# Nanobody variants against self-protective colicin-like immunity protein

The target is the self-protective colicin-like immunity protein from Actinomycetes.

Target sequence: MTGPGLDEIEAWFDAVLSGRVTRDEADRWAMRWLRDDSAGLVELDAEQLWALDLLGGIDLPDGSGAGFLHSEEQVREWRDEVRVRRRQSA

Starting nanobody, numbered sequentially along the chain: EVQLVESGGGLVQPGGSLTLSCAASGFIYGNLKNAWYRQAPGKKRELVAAIISPTPTYYMDSVKGRFTISRDNAKNSVYLQMNSLRAEDTAVYYCARKDLDRNYEFSWGQGTLVTVSS

Predicted starting complex, target first:
């Protein structure tokens, strides 16, 4: 089974930034591809793994309240980097 | 109901080492995220290291090369090996765990104090 392309992963970043999905929803989606029990069933190249890993970390708490560790600006920078890599690769 | 118990904190001299442990009670394994956070007096709690399964380990810049996070899935335990300790590492260390098969909330331990002092 082939994992999601960078275009789909980018779309999930956009959905988080626009408020269409929560960070928990994006994390759950990313982690279904990254789960240990998926390792033998899903093919991921290095860039898919990198991008999914960023989403899998998107819900990490900042520890001081109900907020998240990674700011909206940080999430936008990751989305932009995914976009750049998508344009550079097949 | 989920309980995380940290241990291994204490007083240590600069340059010394400690191993922190975090044992989780009572859960089926396989879909976990684990992290260590710390909070120094008067500062915000900050991420120290994380394991996002099966992805690479993350470390804050100031601890890279000195701290190692590891996980023993059979024992439901997570560890933080801390070497070359510095006064700036003095903090209460908390383990955090997210079980992706349960309600999607992070659980926190009560913390273990690490004091690095001459």
């Amino acid at each position: 089974m082939t994992g999601p392309g960078l275009d789909e992963i980018e779309a999930w970043f956009d959905a988080v930034l626009s408020g269409r999905v929560t960070r928990d929803e994006a994390d759950r989606w990313a982690m279904r591809w990254l789960r240990d029990d998926s390792a033998g069933l899903v093919e991921l190249d290095a860039e898919q793994l990198w991008a999914l890993d960023l989403l899998g970390g998107i819900d990490l708490p900042d520890g001081s309240g109900a907020g998240f560790l990674h700011s909206e600006e940080q999430v936008r920078e990751w989305r932009d980097e995914v976009r750049v890599r998508r344009r550079q690769s097949a | 109901e989920v309980q995380l118990v940290e241990s291994g904190g204490g007083l240590v001299q600069p340059g010394g080492s400690l191993t922190l442990s975090c044992a989780a009670s009572g859960f089926i394994y396989g879909n976990l995220k684990n992290a260590w956070y710390r909070q120094a007096p008067g500062k915000k709690r900050e991420l120290v290291a994380a394991i996002i399964s099966p992805t690479p380990t993350y470390y804050m810049d100031s601890v890279k090369g000195r701290f190692t996070i590891s996980r023993d899935n059979a024992k439901n335990s997570v560890y933080l090996q801390m070497n070359s300790l510095r006064a700036e590492d003095t903090a209460v260390y908390y383990c955090a765990r997210k079980d992706l098969d349960r309600n999607y909330e992070f659980s926190w331990g009560q913390g273990t104090l690490v004091t690095v002092s001459s």

Every structure and binding outcome here comes from computation, and none has been measured.

## 1. F106R

If F106R is made, binding is predicted to be far poorer. In the parent sequence, F106 in CDR3 rests against the target loop at D59, L60 and P61. The variant cannot be placed reliably, which suggests that a flexible, charged side chain cannot replace the ring, even beside an aspartate.

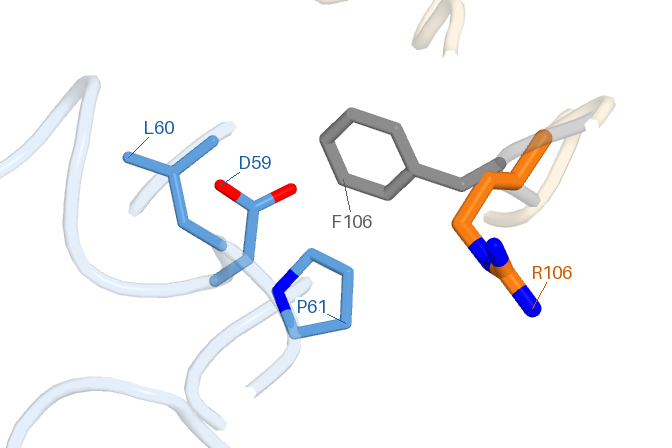
F106R overlaid on the parent pose near target D59, L60 and P61, with the old side chain gray, the new one orange and target residues blue. These views use one predicted model apiece and draw its polar contacts as dashes; the discussion ignores those that don't recur across predictions.

## 2. S53H, L100R and F106H

Together, S53H, L100R and F106H make the binder far inferior to the parent sequence in predicted binding. Binder S53 only grazes target L34, whereas L100 lies against target M31 and F106 covers the loop. Making these hydrophobic positions polar may explain why no dependable pose emerges, but the effects cannot be separated.

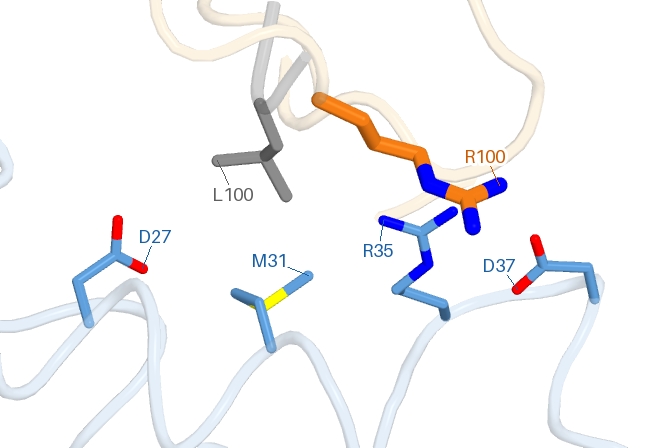
L100R overlaid on the parent pose, with target D27, M31, R35 and D37.

## 3. F106V

Introducing F106V decreases the modelled affinity. The binder adopts a different pose, in which valine touches target L60 but misses D59 and P61. Hydrophobicity alone seems insufficient without a broad ring to span the loop.

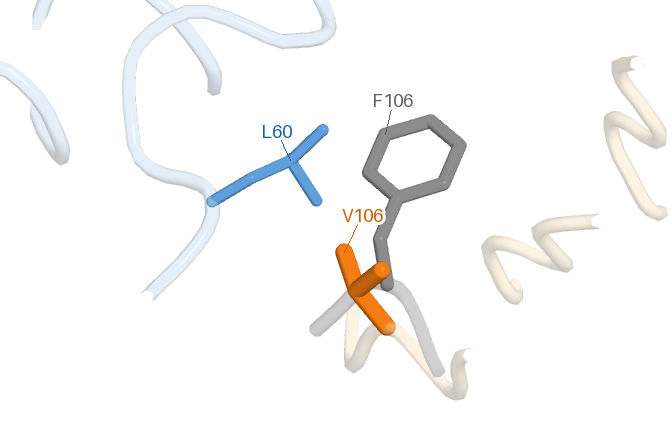
F106V beside target L60, with the parent binder overlaid on the new pose.

## 4. K98N and Y104D

The variant carrying K98N and Y104D is predicted to bind far more loosely than the parent sequence. In the parent's CDR3, K98 forms salt bridges with target D24, D27 and D59, and Y104 leans on target R28. The variant has no reliable pose, plausibly because it removes a positive charge and adds a negative one near an acidic patch.

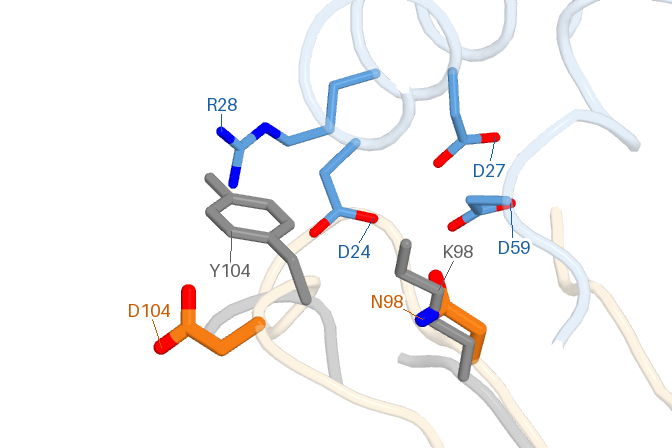
K98N and Y104D with target D24, D27, R28 and D59.

## 5. K33E, P54L and K98N

With K33E, P54L and K98N, binding is expected to be far poorer. K33 in CDR1 normally pairs with target D27 and D59, touches M31 and hydrogen bonds to the G56 backbone, while P54 in CDR2 meets target L34. Reversing one lysine's charge and neutralizing the other probably turns attraction into repulsion, and no convincing complex results.

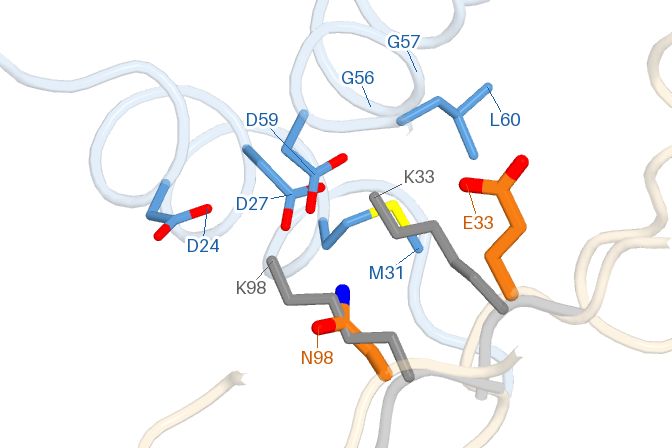
K33E and K98N overlaid on the parent pose, with target residues including D24, D27 and D59.

## 6. N31S, T55S and K98L

In computed binding, N31S, T55S and K98L leave the binder far inferior to the parent sequence. Binder N31 lies against target R35 and T55 brushes target L49, but the variant's placement is uncertain. The likeliest cause is K98L, since leucine cannot form the lysine's salt bridges, although it is not tested alone.

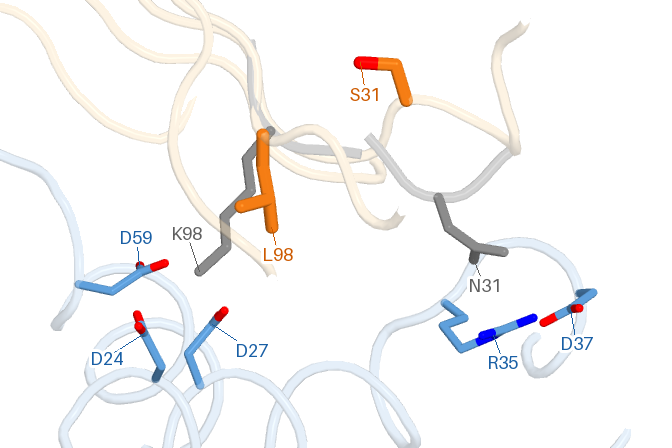
K98L and N31S overlaid on the parent pose, with target D24, D27, R35, D37 and D59.

## 7. K33H

Introducing K33H sharply decreases predicted affinity and leaves no trustworthy pose. Histidine is shorter than lysine and mostly uncharged, so it probably cannot maintain the salt bridges to target D27 and D59.

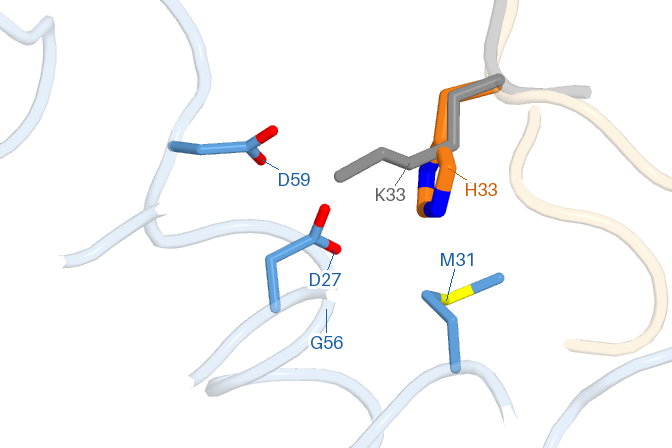
K33H overlaid on the parent pose, with target D27, M31, G56 and D59.

## 8. P54D

P54D on its own gives a far looser predicted binder than the parent sequence. The proline sits against target L34, and the variant finds no dependable pose. In this background, the cost may come from replacing a nonpolar contact with a charge, or from relaxing the CDR2 backbone.

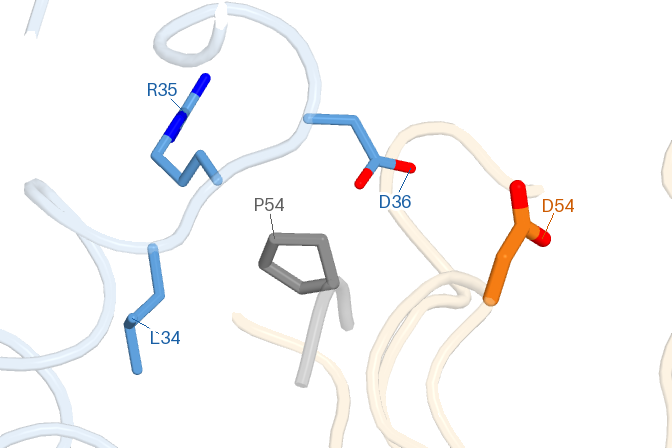
P54D overlaid on the parent pose, with target L34, R35 and D36.

## 9. N31K and T55N

If N31K and T55N are made, modelled binding is poorer. The binder can no longer be positioned with confidence. Lysine may be repelled by target R35, which N31 contacts, though a contribution from altering T55 at the fringe of target L49 cannot be excluded.

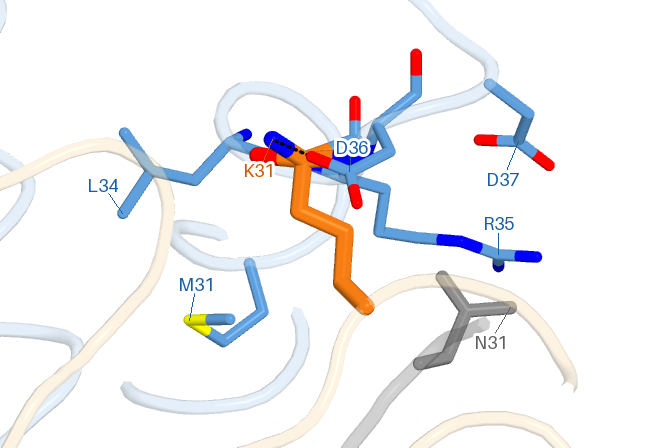
N31K with target M31, L34, R35, D36 and D37.

## 10. N31S and L100Y

In predicted binding, N31S and L100Y leave the binder on par with the parent sequence. S31 still meets target R35, and Y100 keeps target M31 while adding packing and a hydrogen bond with D27. Binder K33 trades its contact with target M31 for L60. Both positions appear to tolerate these changes, but neither mutation is kept.

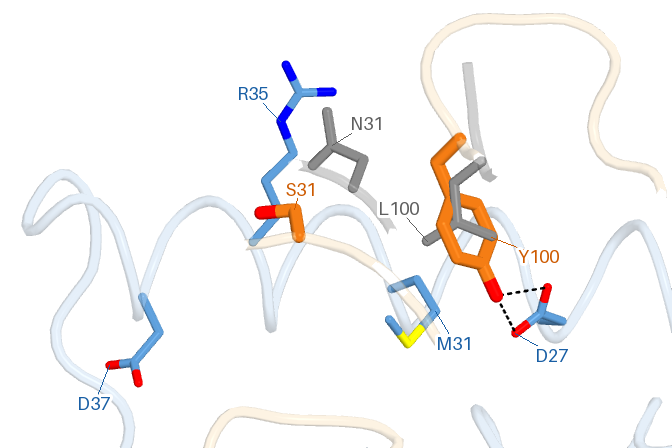
N31S and L100Y with target D27, M31, R35 and D37.

## 11. P56Y

Introducing P56Y increases the predicted affinity. Proline at this CDR2 position hardly reaches target D53, whereas tyrosine lies against it, and binder I52 gains contact with target G57. The larger side chain probably fills unused space. This variant becomes the parent sequence.

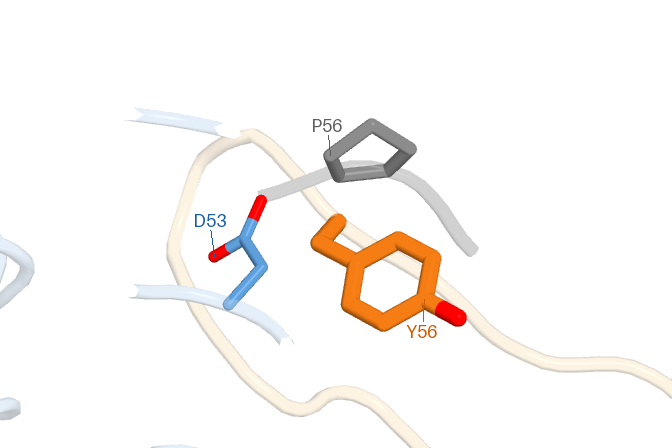
P56Y beside target D53.

## 12. P54D

P54D, now evaluated alongside Y56, is predicted to bind about as tightly as the parent sequence. Here P54 only skims target L34 and D36, and aspartate makes no lasting contact. Binder R71 loses a salt bridge to target D36, while A50 gains target L60 and L100 gains target R28 and R32. The contrast with variant 8 suggests that proline now has less packing to lose. The parent sequence is unchanged.

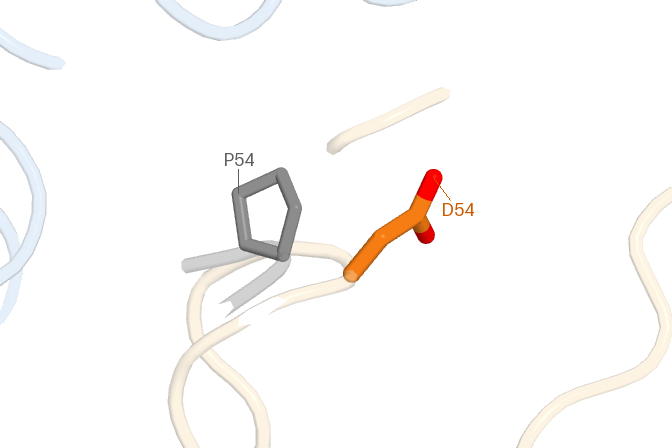
P54D with the parent binder overlaid on the new pose and no target residue near enough to draw.

## 13. K33R and P54R

With K33R and P54R, binding is expected to be poorer. R33 retains the salt bridge to target D27 but loses D59, M31 and the G56 backbone. R54 reaches target A39, and binder Y104 loses its hydrogen bonds to target D27 and the R28 backbone. Lysine's shape may therefore matter as well as its charge, although P54R could share the blame.

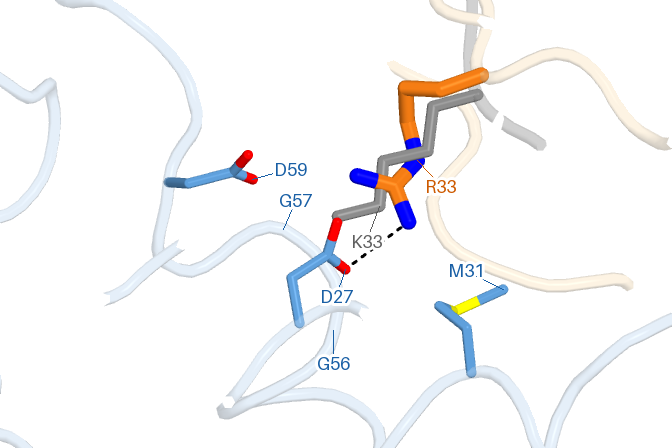
K33R with target D27, M31, G56, G57 and D59.

## 14. Y29S, R102Y and F106W

Y29S, R102Y and F106W make the binder superior to the parent sequence in modelled binding. Binder positions 29 and 102 have no persistent target contact before or after. W106 preserves the packing on target D59, L60 and P61 and adds hydrogen bonds to the side chain and backbone of D59. Its indole, a broad ring with a donor group, is the plausible source of the gain, but is not tested separately. All three mutations carry forward.

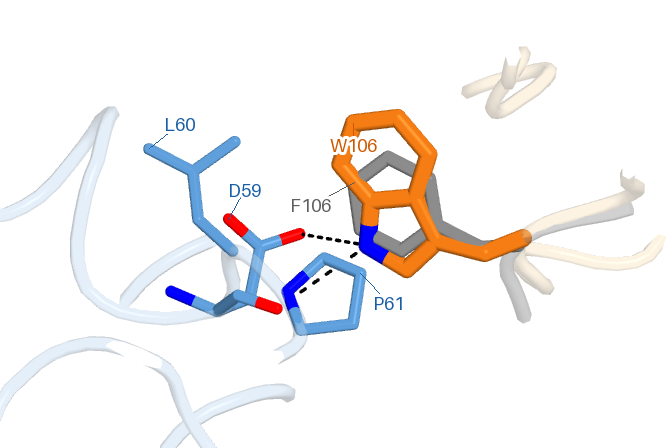
F106W with target D59, L60 and P61.

## 15. L32P and P54D

Introducing L32P and P54D increases the computed affinity. Both positions actually lose contact: residue 32 no longer grazes target D36, and residue 54 gives up target R35, D36 and A39 for a faint touch on S38.

Elsewhere, binder N31 loses hydrogen bonds to target D36 and D37, while T55 gains one to target D53, and A50 and Y58 settle against target L60 and L69, respectively. The benefit may come from reseating CDR2, and cannot be assigned to either mutation alone. Both enter the parent sequence.

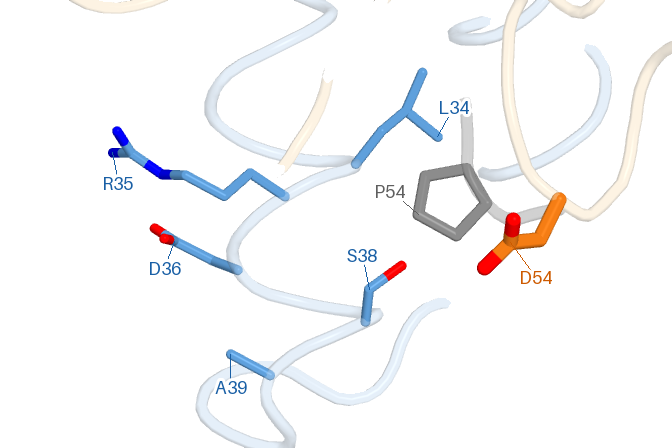
P54D with target L34, R35, D36, S38 and A39.

## 16. S53G and Y104F

The variant with S53G and Y104F is predicted to bind far more loosely than the parent sequence. Glycine loses the serine's hydrogen bond to target D53. F104 contacts target D27, R28 and M31, but lacks the tyrosine's packing on D24 and its hydrogen bonds to D27 and the R28 backbone. Binder W106 also loses its bond to the target D59 backbone. New backbone hydrogen bonds from binder D54 and T55 to target D53 apparently do not compensate for the missing hydroxyls.

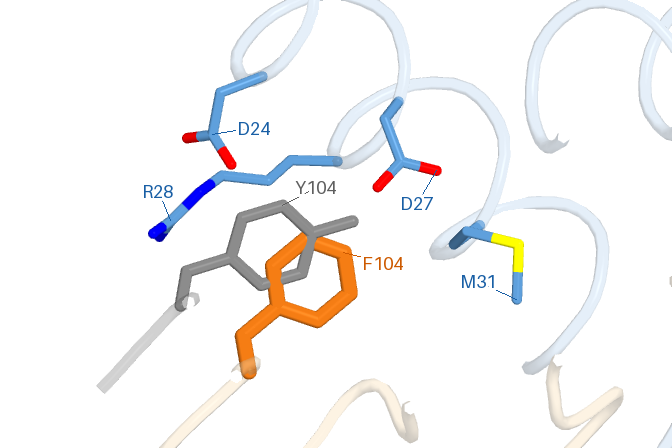
Y104F with target D24, D27, R28 and M31.

## 17. Y56F, L100F and Y104F

If Y56F, L100F and Y104F are made, predicted binding is poorer. F56 keeps target D53 and adds L54, F100 meets the same residues as leucine, and binder Y58 shifts from target L69 to L60. F104, however, loses all stable contact. As in variant 16, this points to the Y104 hydroxyl, though neither variant isolates it.

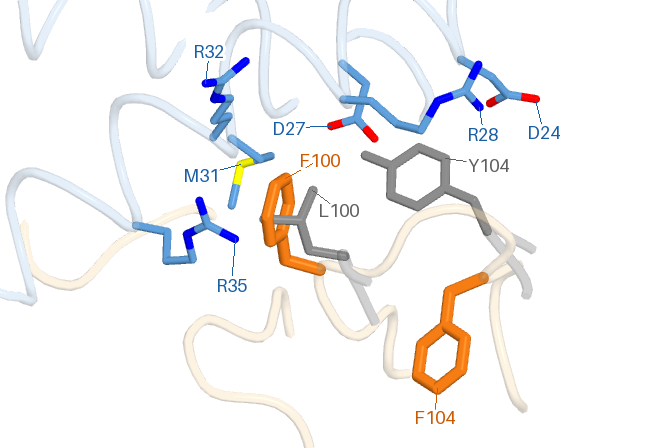
L100F and Y104F with target D24, D27, R28, M31, R32 and R35.

## The best design and what the target favors

The best design is variant 15, which carries Y29S, L32P, P54D, P56Y, R102Y and F106W. It is predicted to bind far better than the starting nanobody, with a confidently modelled interface.

Final sequence: EVQLVESGGGLVQPGGSLTLSCAASGFISGNPKNAWYRQAPGKKRELVAAIISDTYTYYMDSVKGRFTISRDNAKNSVYLQMNSLRAEDTAVYYCARKDLDYNYEWSWGQGTLVTVSS

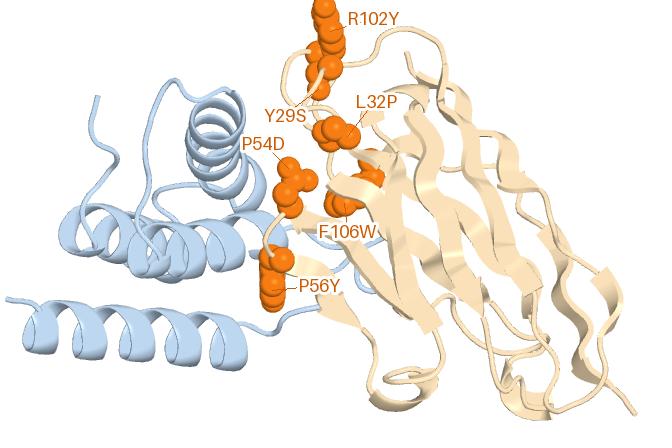
The final complex, with the target pale blue, the binder pale orange and side chains that differ from the start as orange spheres.

The predictions favor lysines at binder positions 33 and 98, facing the acidic patch of target D24, D27 and D59. They favor a large aromatic at 106 across target D59 to P61, with tryptophan in the best design, and a hydrogen-bonding tyrosine at 104. Around target D53, the preferred arrangement is a ring at binder position 56 with hydroxyls at 53 and 55. Leucine or tyrosine suits position 100 against target M31. Framework residues Y37, R45, L47 and W108 also contact the target loop, but remain untested.

The changes to avoid are replacing either lysine, putting a small or charged residue at 106, and probably removing the Y104 hydroxyl. Position 54 needs checking in each new background, because the predicted effect of aspartate there depends on the surrounding sequence.